# Side-chain replacements in a minibinder for PqqA binding protein

The target is PqqA binding protein from Alphaproteobacteria: MTAIAAVDTVPAFNRGFRLRHDPVRQAWVVLAPERLFLLDEPAVEILKLVDGVRSVPAIVDALAIRYDAPREAIAADVEAMLRDLADKGAIRL

The starting minibinder is: MEIRFTREEAAELLVEMVRDPGTKELALDYLRAYVDAGKEREAEELAEALLREAMRLGDREMQEALLTFYAGDRERADRVYRRVIASQ

Co-folded model of the target and the binder:
Amino acid sequence: MTAIAAVDTVPAFNRGFRLRHDPVRQAWVVLAPERLFLLDEPAVEILKLVDGVRSVPAIVDALAIRYDAPREAIAADVEAMLRDLADKGAIRL
Amino acid sequence: MEIRFTREEAAELLVEMVRDPGTKELALDYLRAYVDAGKEREAEELAEALLREAMRLGDREMQEALLTFYAGDRERADRVYRRVIASQ
Repeated sequence: MTAIAAVDTVPAFNRGFRLRHDPVRQAWVVLAPERLFLLDEPAVEILKLVDGVRSVPAIVDALAIRYDAPREAIAADVEAMLRDLADKGAIRL
Repeated sequence: MEIRFTREEAAELLVEMVRDPGTKELALDYLRAYVDAGKEREAEELAEALLREAMRLGDREMQEALLTFYAGDRERADRVYRRVIASQ
């Protein structure tokens, strides 16, 4: 029951990185000291699910309900995007 | 796509955001990001700059928002306010 898996990482934003909506531009961005991340729509949908509680598989499951694509393809996209942001210091895995 | 700024460019950006009713609340979110990152000295310096601009514009709502930014630490908020007034 605590089988949670070191494999099932739970992503979270690092301190100082904030996902915010800009209502004037009707666009989501990630804000950080001296940094701004411009996001496309797939990135926004993934990052809205990053809450420090959901594991990567849970994020993939939630997206698979909404998108008509193979779960494996969704998982690949999620992992690639989260790893890219982790490499940039915005997210920890 | 990631965009990076110098500290000076970030300060200028935030002051410009305060001048625009469509972006002034986003300036507070940027300021919060500094605090969340543990950059409280930088956040205080930026808050002073933003408070000066809000006062120049007569924007009382933004002045109150900047002062309550340190809610729960009235002494710090008072110190920021006094420093801005003294420099006017």

All structures, and all verdicts on binding, are computed rather than measured.

## Trial 1: E2N, I3Y and A10N

Between the starting design and the E2N/I3Y/A10N variant, the starting design is predicted to bind far better, so it remains the working design. In its first strand, E2 forms a salt bridge with target R35, while I3 pairs its backbone with target L36 and nestles against L36 and L38. The variant yields no reliable complex. Losing the charge or crowding those leucines could be responsible.

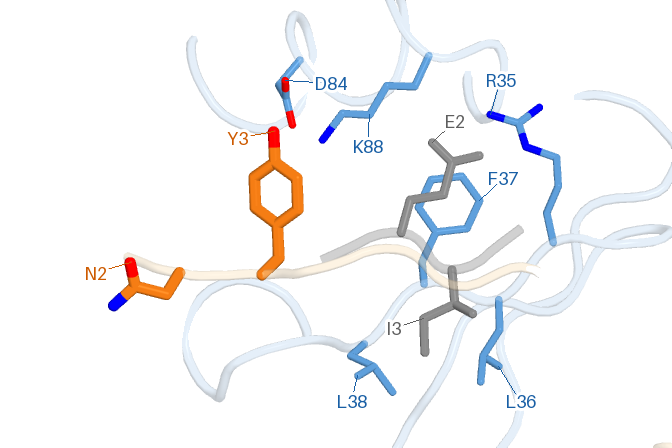
I3Y and E2N overlaid on the earlier pose near target R35, L36, F37 and L38, with old side chains gray, new ones orange and target residues blue. The close-ups each come from a single predicted structure, whose polar contacts are dashed; the description keeps to bonds found in a majority of the models.

## Trial 2: I3F and F5V

The I3F/F5V variant is predicted to bind much less strongly. Binder F5 ordinarily lies against target E34, R35 and L36. Valine offers less surface there, while phenylalanine adds bulk at position 3. The variant cannot be placed with certainty, and the two effects cannot be separated.

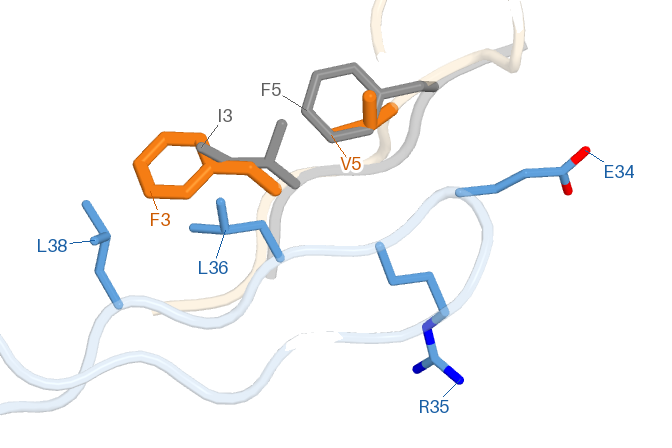
I3F and F5V beside target E34, R35, L36 and L38.

## Trial 3: R4L and D29Y

With R4L and D29Y, the binder is expected to associate far less readily. Leucine removes a positive charge near target R35, but tyrosine gives up the carboxylate that bridges target R18 and R20. Losing those bridges is a plausible cause, though no dependable structure confirms it.

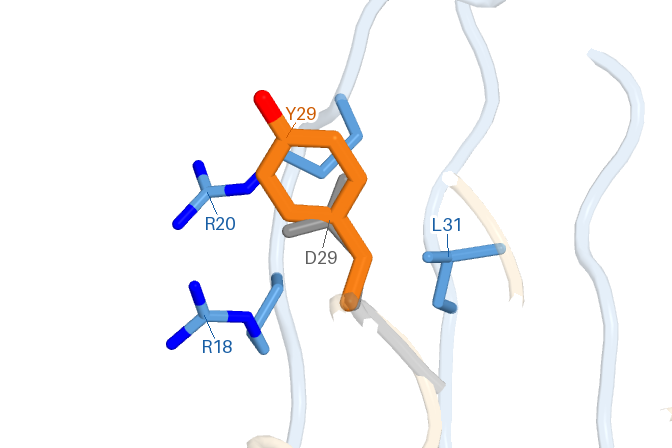
D29Y overlaid on the earlier pose near target R18, R20 and L31.

## Trial 4: A37E

A37E sends predicted binding sharply downward. The methyl group of A37, on the binder's second helix, rests against target P33. The variant has no settled placement, but this single replacement suggests that a long, charged side chain fits poorly beside the nonpolar proline ring.

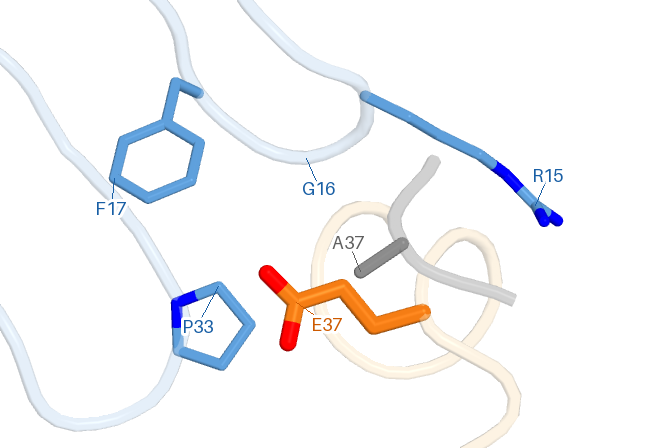
A37E beside target R15, G16, F17 and P33.

## Trial 5: M1R, E2M and F5S

The M1R/E2M/F5S variant is modelled as a severely compromised binder, with an uncertain position on the target. It puts a charge where M1 meets target L38, removes the acid paired with target R35, and strips the ring from binder position 5. Any of these could contribute.

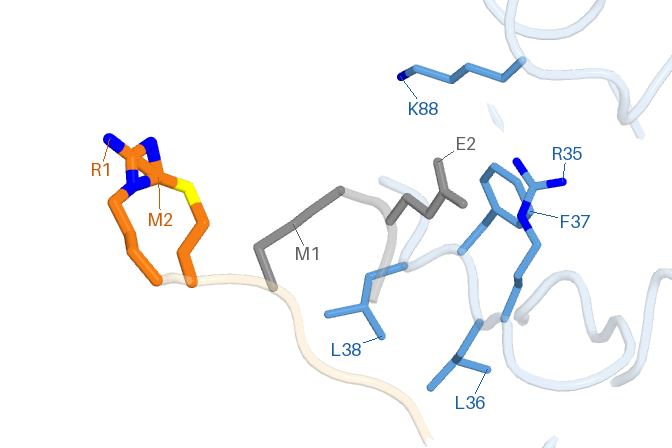
E2M and M1R overlaid on the earlier pose near target R35, F37, L38 and K88.

## Trial 6: M1E

Of the working design and the M1E variant, the better predicted binder is the working design. Its M1 lies against target L38 and shares a backbone hydrogen bond with it. Glutamate could make the same bond, so the likelier problem is a charge beside leucine, although the variant gives no trustworthy structure to check.

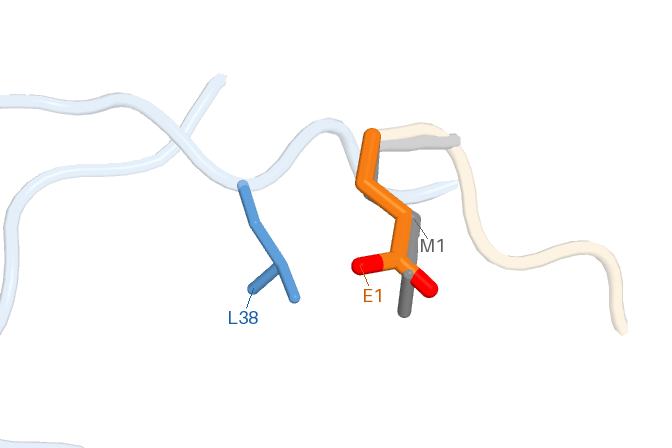
M1E beside target L38.

## Trial 7: E2D, R4Y and D36G

The E2D/R4Y/D36G variant is expected to bind far more weakly, and no clear bound arrangement emerges. Aspartate shortens the acid reaching for target R35, and tyrosine adds a ring nearby. Glycine removes the salt bridge from binder D36 to target R18 and may also loosen the helix.

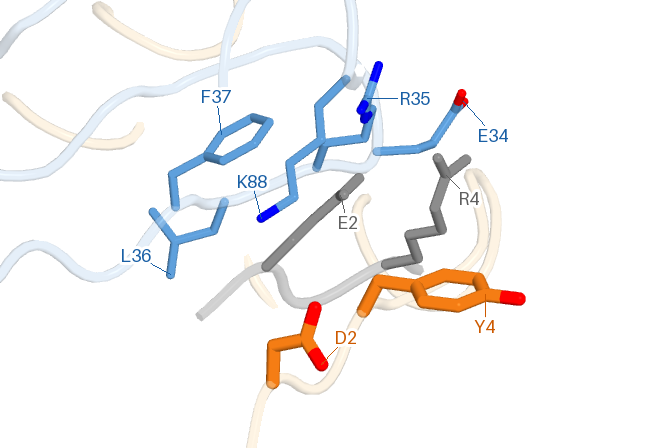
E2D and R4Y overlaid on the earlier pose near target E34, R35 and F37.

## Trial 8: T6H and T23Y

With T6H and T23Y, the binder is predicted to associate much less readily. The two loop threonines only graze target E34 and V24, respectively, and the variant's placement is unresolved. These light contacts do not explain so large a loss.

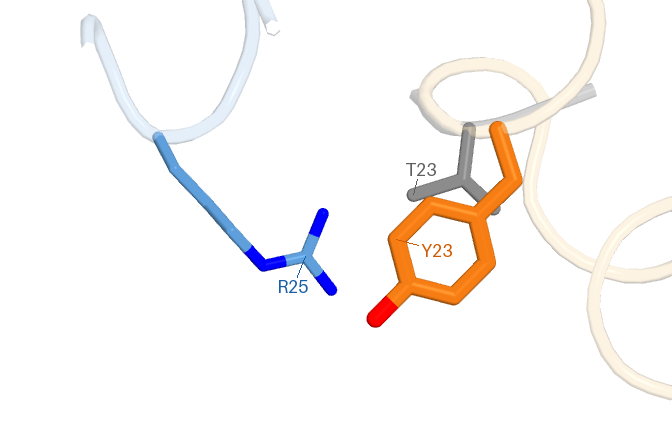
T23Y overlaid on the earlier pose near target R25.

## Trial 9: F5L, T23L and A33T

Together, F5L, T23L and A33T push computed binding steeply downward. They shrink the side chain against target E34, R35 and L36, add a nonpolar one near target V24, and enlarge one that skims target G16, R18 and L31 through P33. Without a reliable complex or separate tests, no single replacement can be blamed.

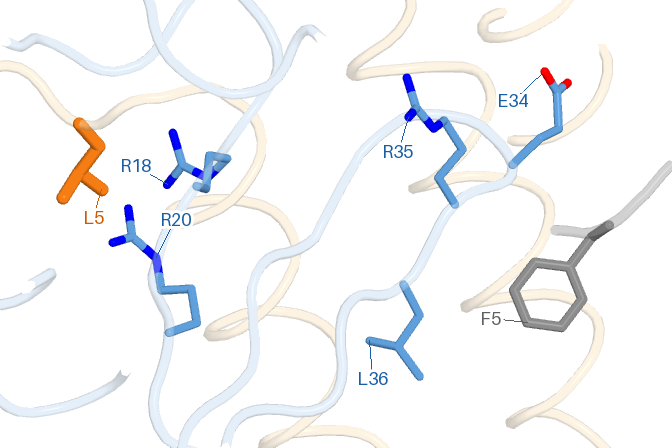
F5L overlaid on the earlier pose near target E34, R35 and L36.

## Trial 10: R7K and K39R

The R7K/K39R variant is modelled as an improved binder and becomes the working design. Binder position 7 only brushes target E34 either way. R39 keeps the lysine's contact with target P33 and adds a salt bridge to E34, perhaps through arginine's longer reach and broader charged group. Binder A10 also settles against E34, while binder E42 brings a like charge close. The bridge is the likeliest benefit, though it is not tested alone.

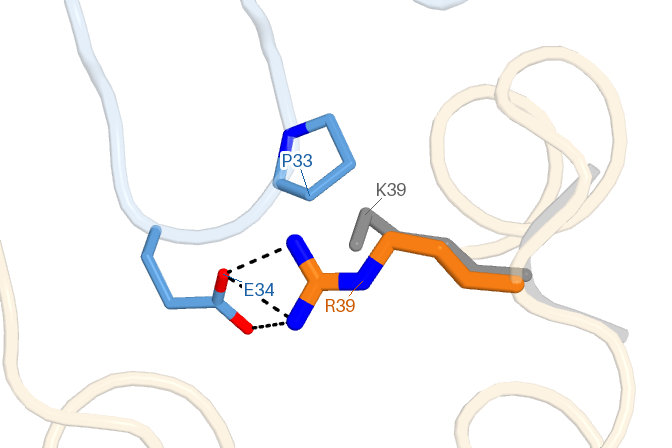
K39R beside target P33 and E34.

## Trial 11: A33T

Between the working design and the A33T variant, the variant is predicted to bind better, and T33 is carried forward. Alanine here contacts target A32 and P33; threonine keeps both and also meets G16, R18 and L31. It appears to fill a small hollow that alanine leaves partly empty. The same replacement appears in trial 9, which shows how a losing combination can hide a useful change.

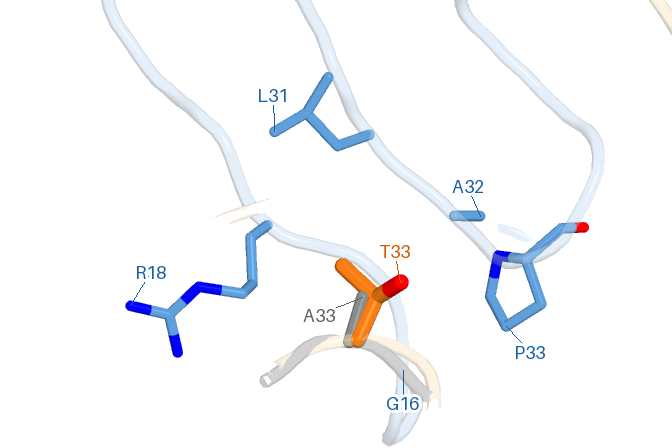
A33T among target G16, R18, L31, A32 and P33.

## Trial 12: R4E and Y30W

The R4E/Y30W variant is predicted to bind much less strongly and finds no convincing position. In the working design, Y30 lies on target L31 and A32 and hydrogen-bonds to the backbone of A32 and R35. Tryptophan is larger and lacks the hydroxyl. That may outweigh any attraction between binder E4 and target R35, although R4E could itself be harmful.

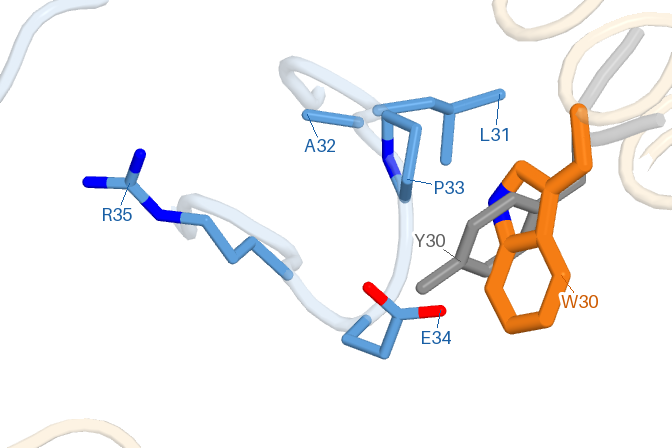
Y30W overlaid on the earlier pose near target L31 through R35.

## Trial 13: E2S and A10T

With E2S and A10T, the binder is expected to associate less readily. Serine still touches target F37 but loses the salt bridge to R35. Meanwhile, binder T10 only grazes target E34, and binder K7 and Y34 lose their contacts with it. Both the missing charge pair and the looser fit could matter.

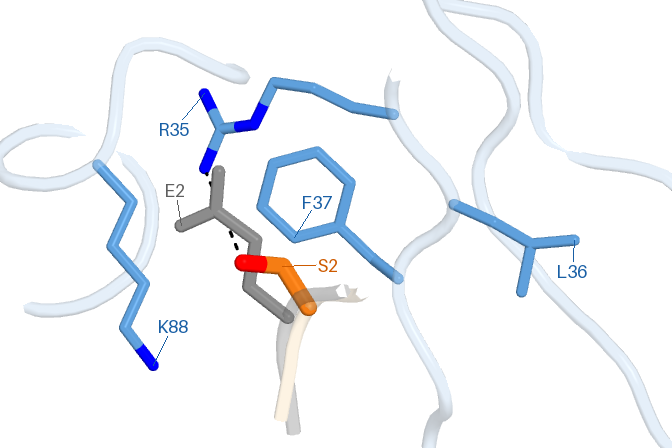
E2S beside target R35, L36, F37 and K88.

## Trial 14: F5L, L14G and D20H

F5L, L14G and D20H move predicted binding upward, and all three enter the working design. Binder L5 retains the backbone bond and packing with target E34 but gives up R35 and L36. Binder H20 gains a contact with target V24, while position 14 has no lasting target contact either way. Elsewhere, binder A37 gains packing against target P33, and binder R4, K7 and Y30 shed contacts. This mixed exchange singles out no cause.

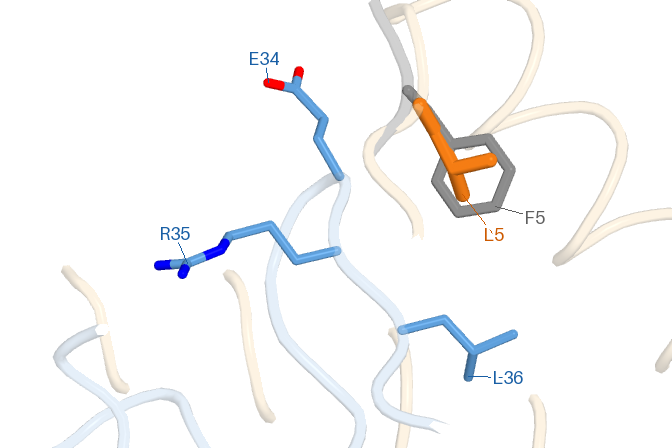
F5L beside target E34, R35 and L36.

## Trial 15: R4K and D36P

The R4K/D36P variant is modelled as a much poorer binder. Proline keeps the backbone hydrogen bond to target R15 but trades aspartate's salt bridge with that residue for simple packing, and it may strain the helix. Binder K4 only skims target E34. A new bridge from binder E16 to target R25 does not make up the loss.

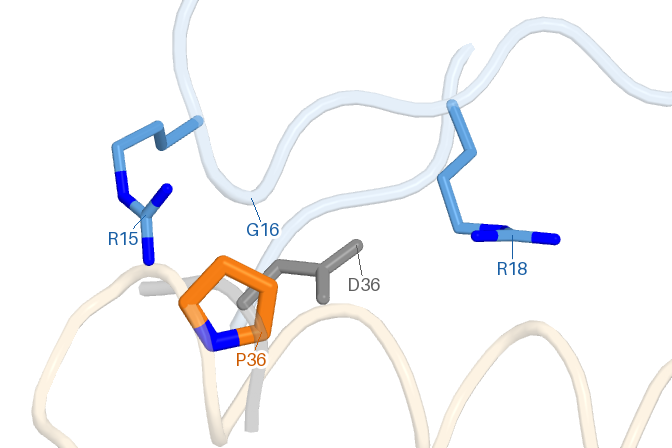
D36P beside target R15, G16 and R18.

## Trial 16: T33A

Of the working design and the T33A variant, the predictions favor the working design. Alanine retains contact with target G16 and R18 but loses L31, A32 and P33. Together with trial 11, this suggests that alanine fits snugly against only part of the hollow, whereas threonine spans it.

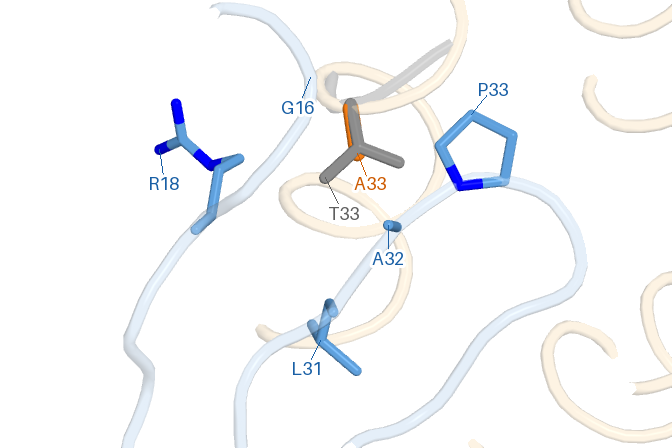
T33A among target G16, R18, L31, A32 and P33.

## Trial 17: H20W

The H20W variant is predicted to bind about as strongly, so H20 stays. Tryptophan loses the contact with target V24. Binder Y34 gains packing and a hydrogen bond with target E34, while binder A37 leaves target P33. Either these shifts offset one another or the V24 contact matters little.

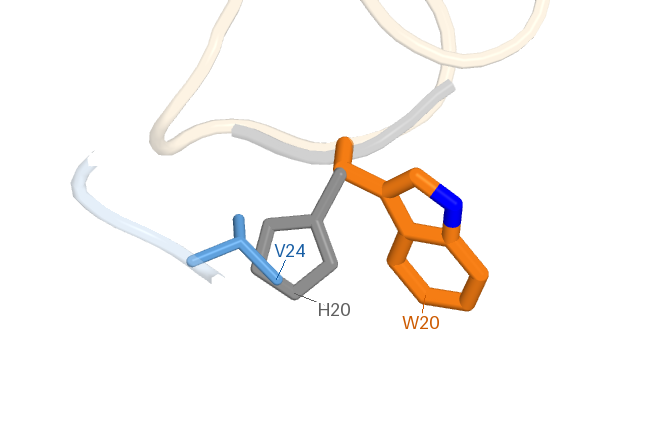
H20W near target V24.

## Trial 18: L5H

With L5H, the binder is expected to associate about as readily, and L5 stays. Histidine preserves the packing and backbone hydrogen bond with target E34, and binder R4 regains packing against target R35. A bond made through the main chain may explain why such different side chains serve equally.

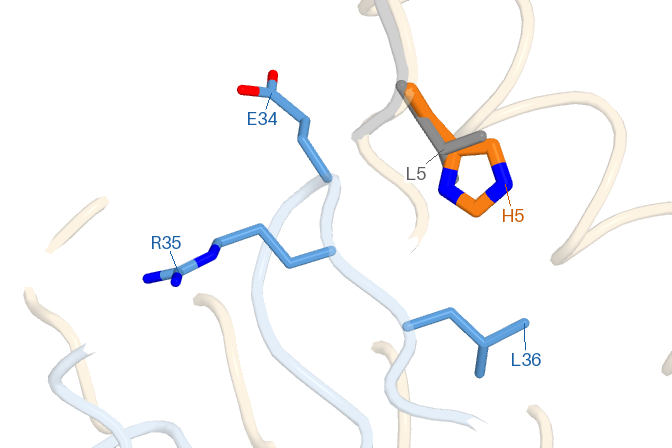
L5H beside target E34, R35 and L36.

## Trial 19: I3V and T33F

I3V and T33F drive computed binding far downward, leave no credible complex and are not kept. Valine trims the side chain against target L36 and L38. Phenylalanine probably overfills the space that threonine occupies between target G16, R18 and L31 through P33, though the pair does not isolate that effect.

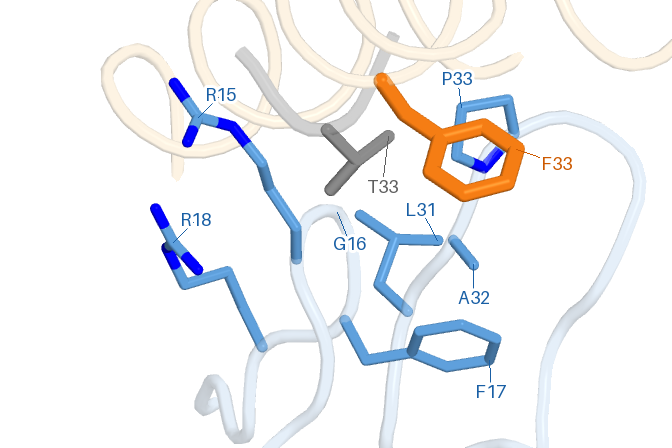
T33F among target G16, R18, L31, A32 and P33.

## The design with F5L, R7K, L14G, D20H, A33T and K39R

The best design overall is that of trial 14, predicted to bind far better than the start through a confidently modelled interface.

Its sequence is: MEIRLTKEEAAELGVEMVRHPGTKELALDYLRTYVDAGREREAEELAEALLREAMRLGDREMQEALLTFYAGDRERADRVYRRVIASQ

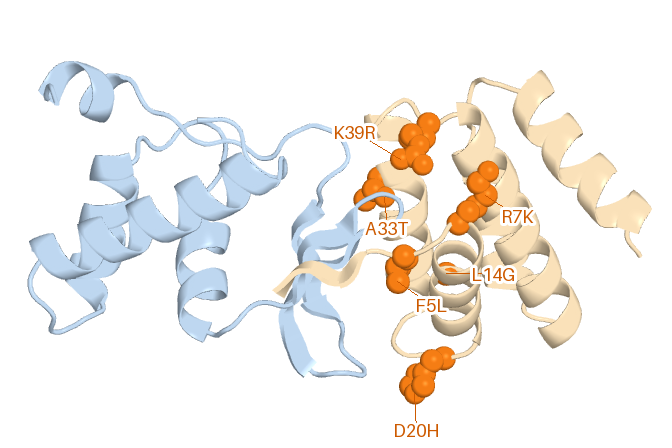
The whole final complex, with the target pale blue, the binder pale orange and side chains that differ from the start as orange spheres.

## What this target wants from a binder

The predictions favor a binder whose positions 1, 3 and 5 pair their backbones with target L38, L36 and E34. Along this edge, they prefer methionine to glutamate at 1, and support keeping glutamate at 2 for target R35 and isoleucine at 3 for the target leucines. Position 5 accepts leucine or histidine.

On the binder's second helix, the clearest preferences are threonine over alanine at 33 and alanine over glutamate at 37, both beside target P33. Evidence from combined replacements also favors aspartates at 29 and 36 facing target R15, R18 and R20, tyrosine at 30 against target L31, and arginine at loop position 39 for target E34. Binder position 20 tolerates histidine or tryptophan.

The predictions disfavor glutamate at 1 or 37. They also disfavor combinations that remove the acids at 2, 29 or 36, put glycine or proline at 36, introduce aromatic rings at 3 or 33, or enlarge the ring at 30.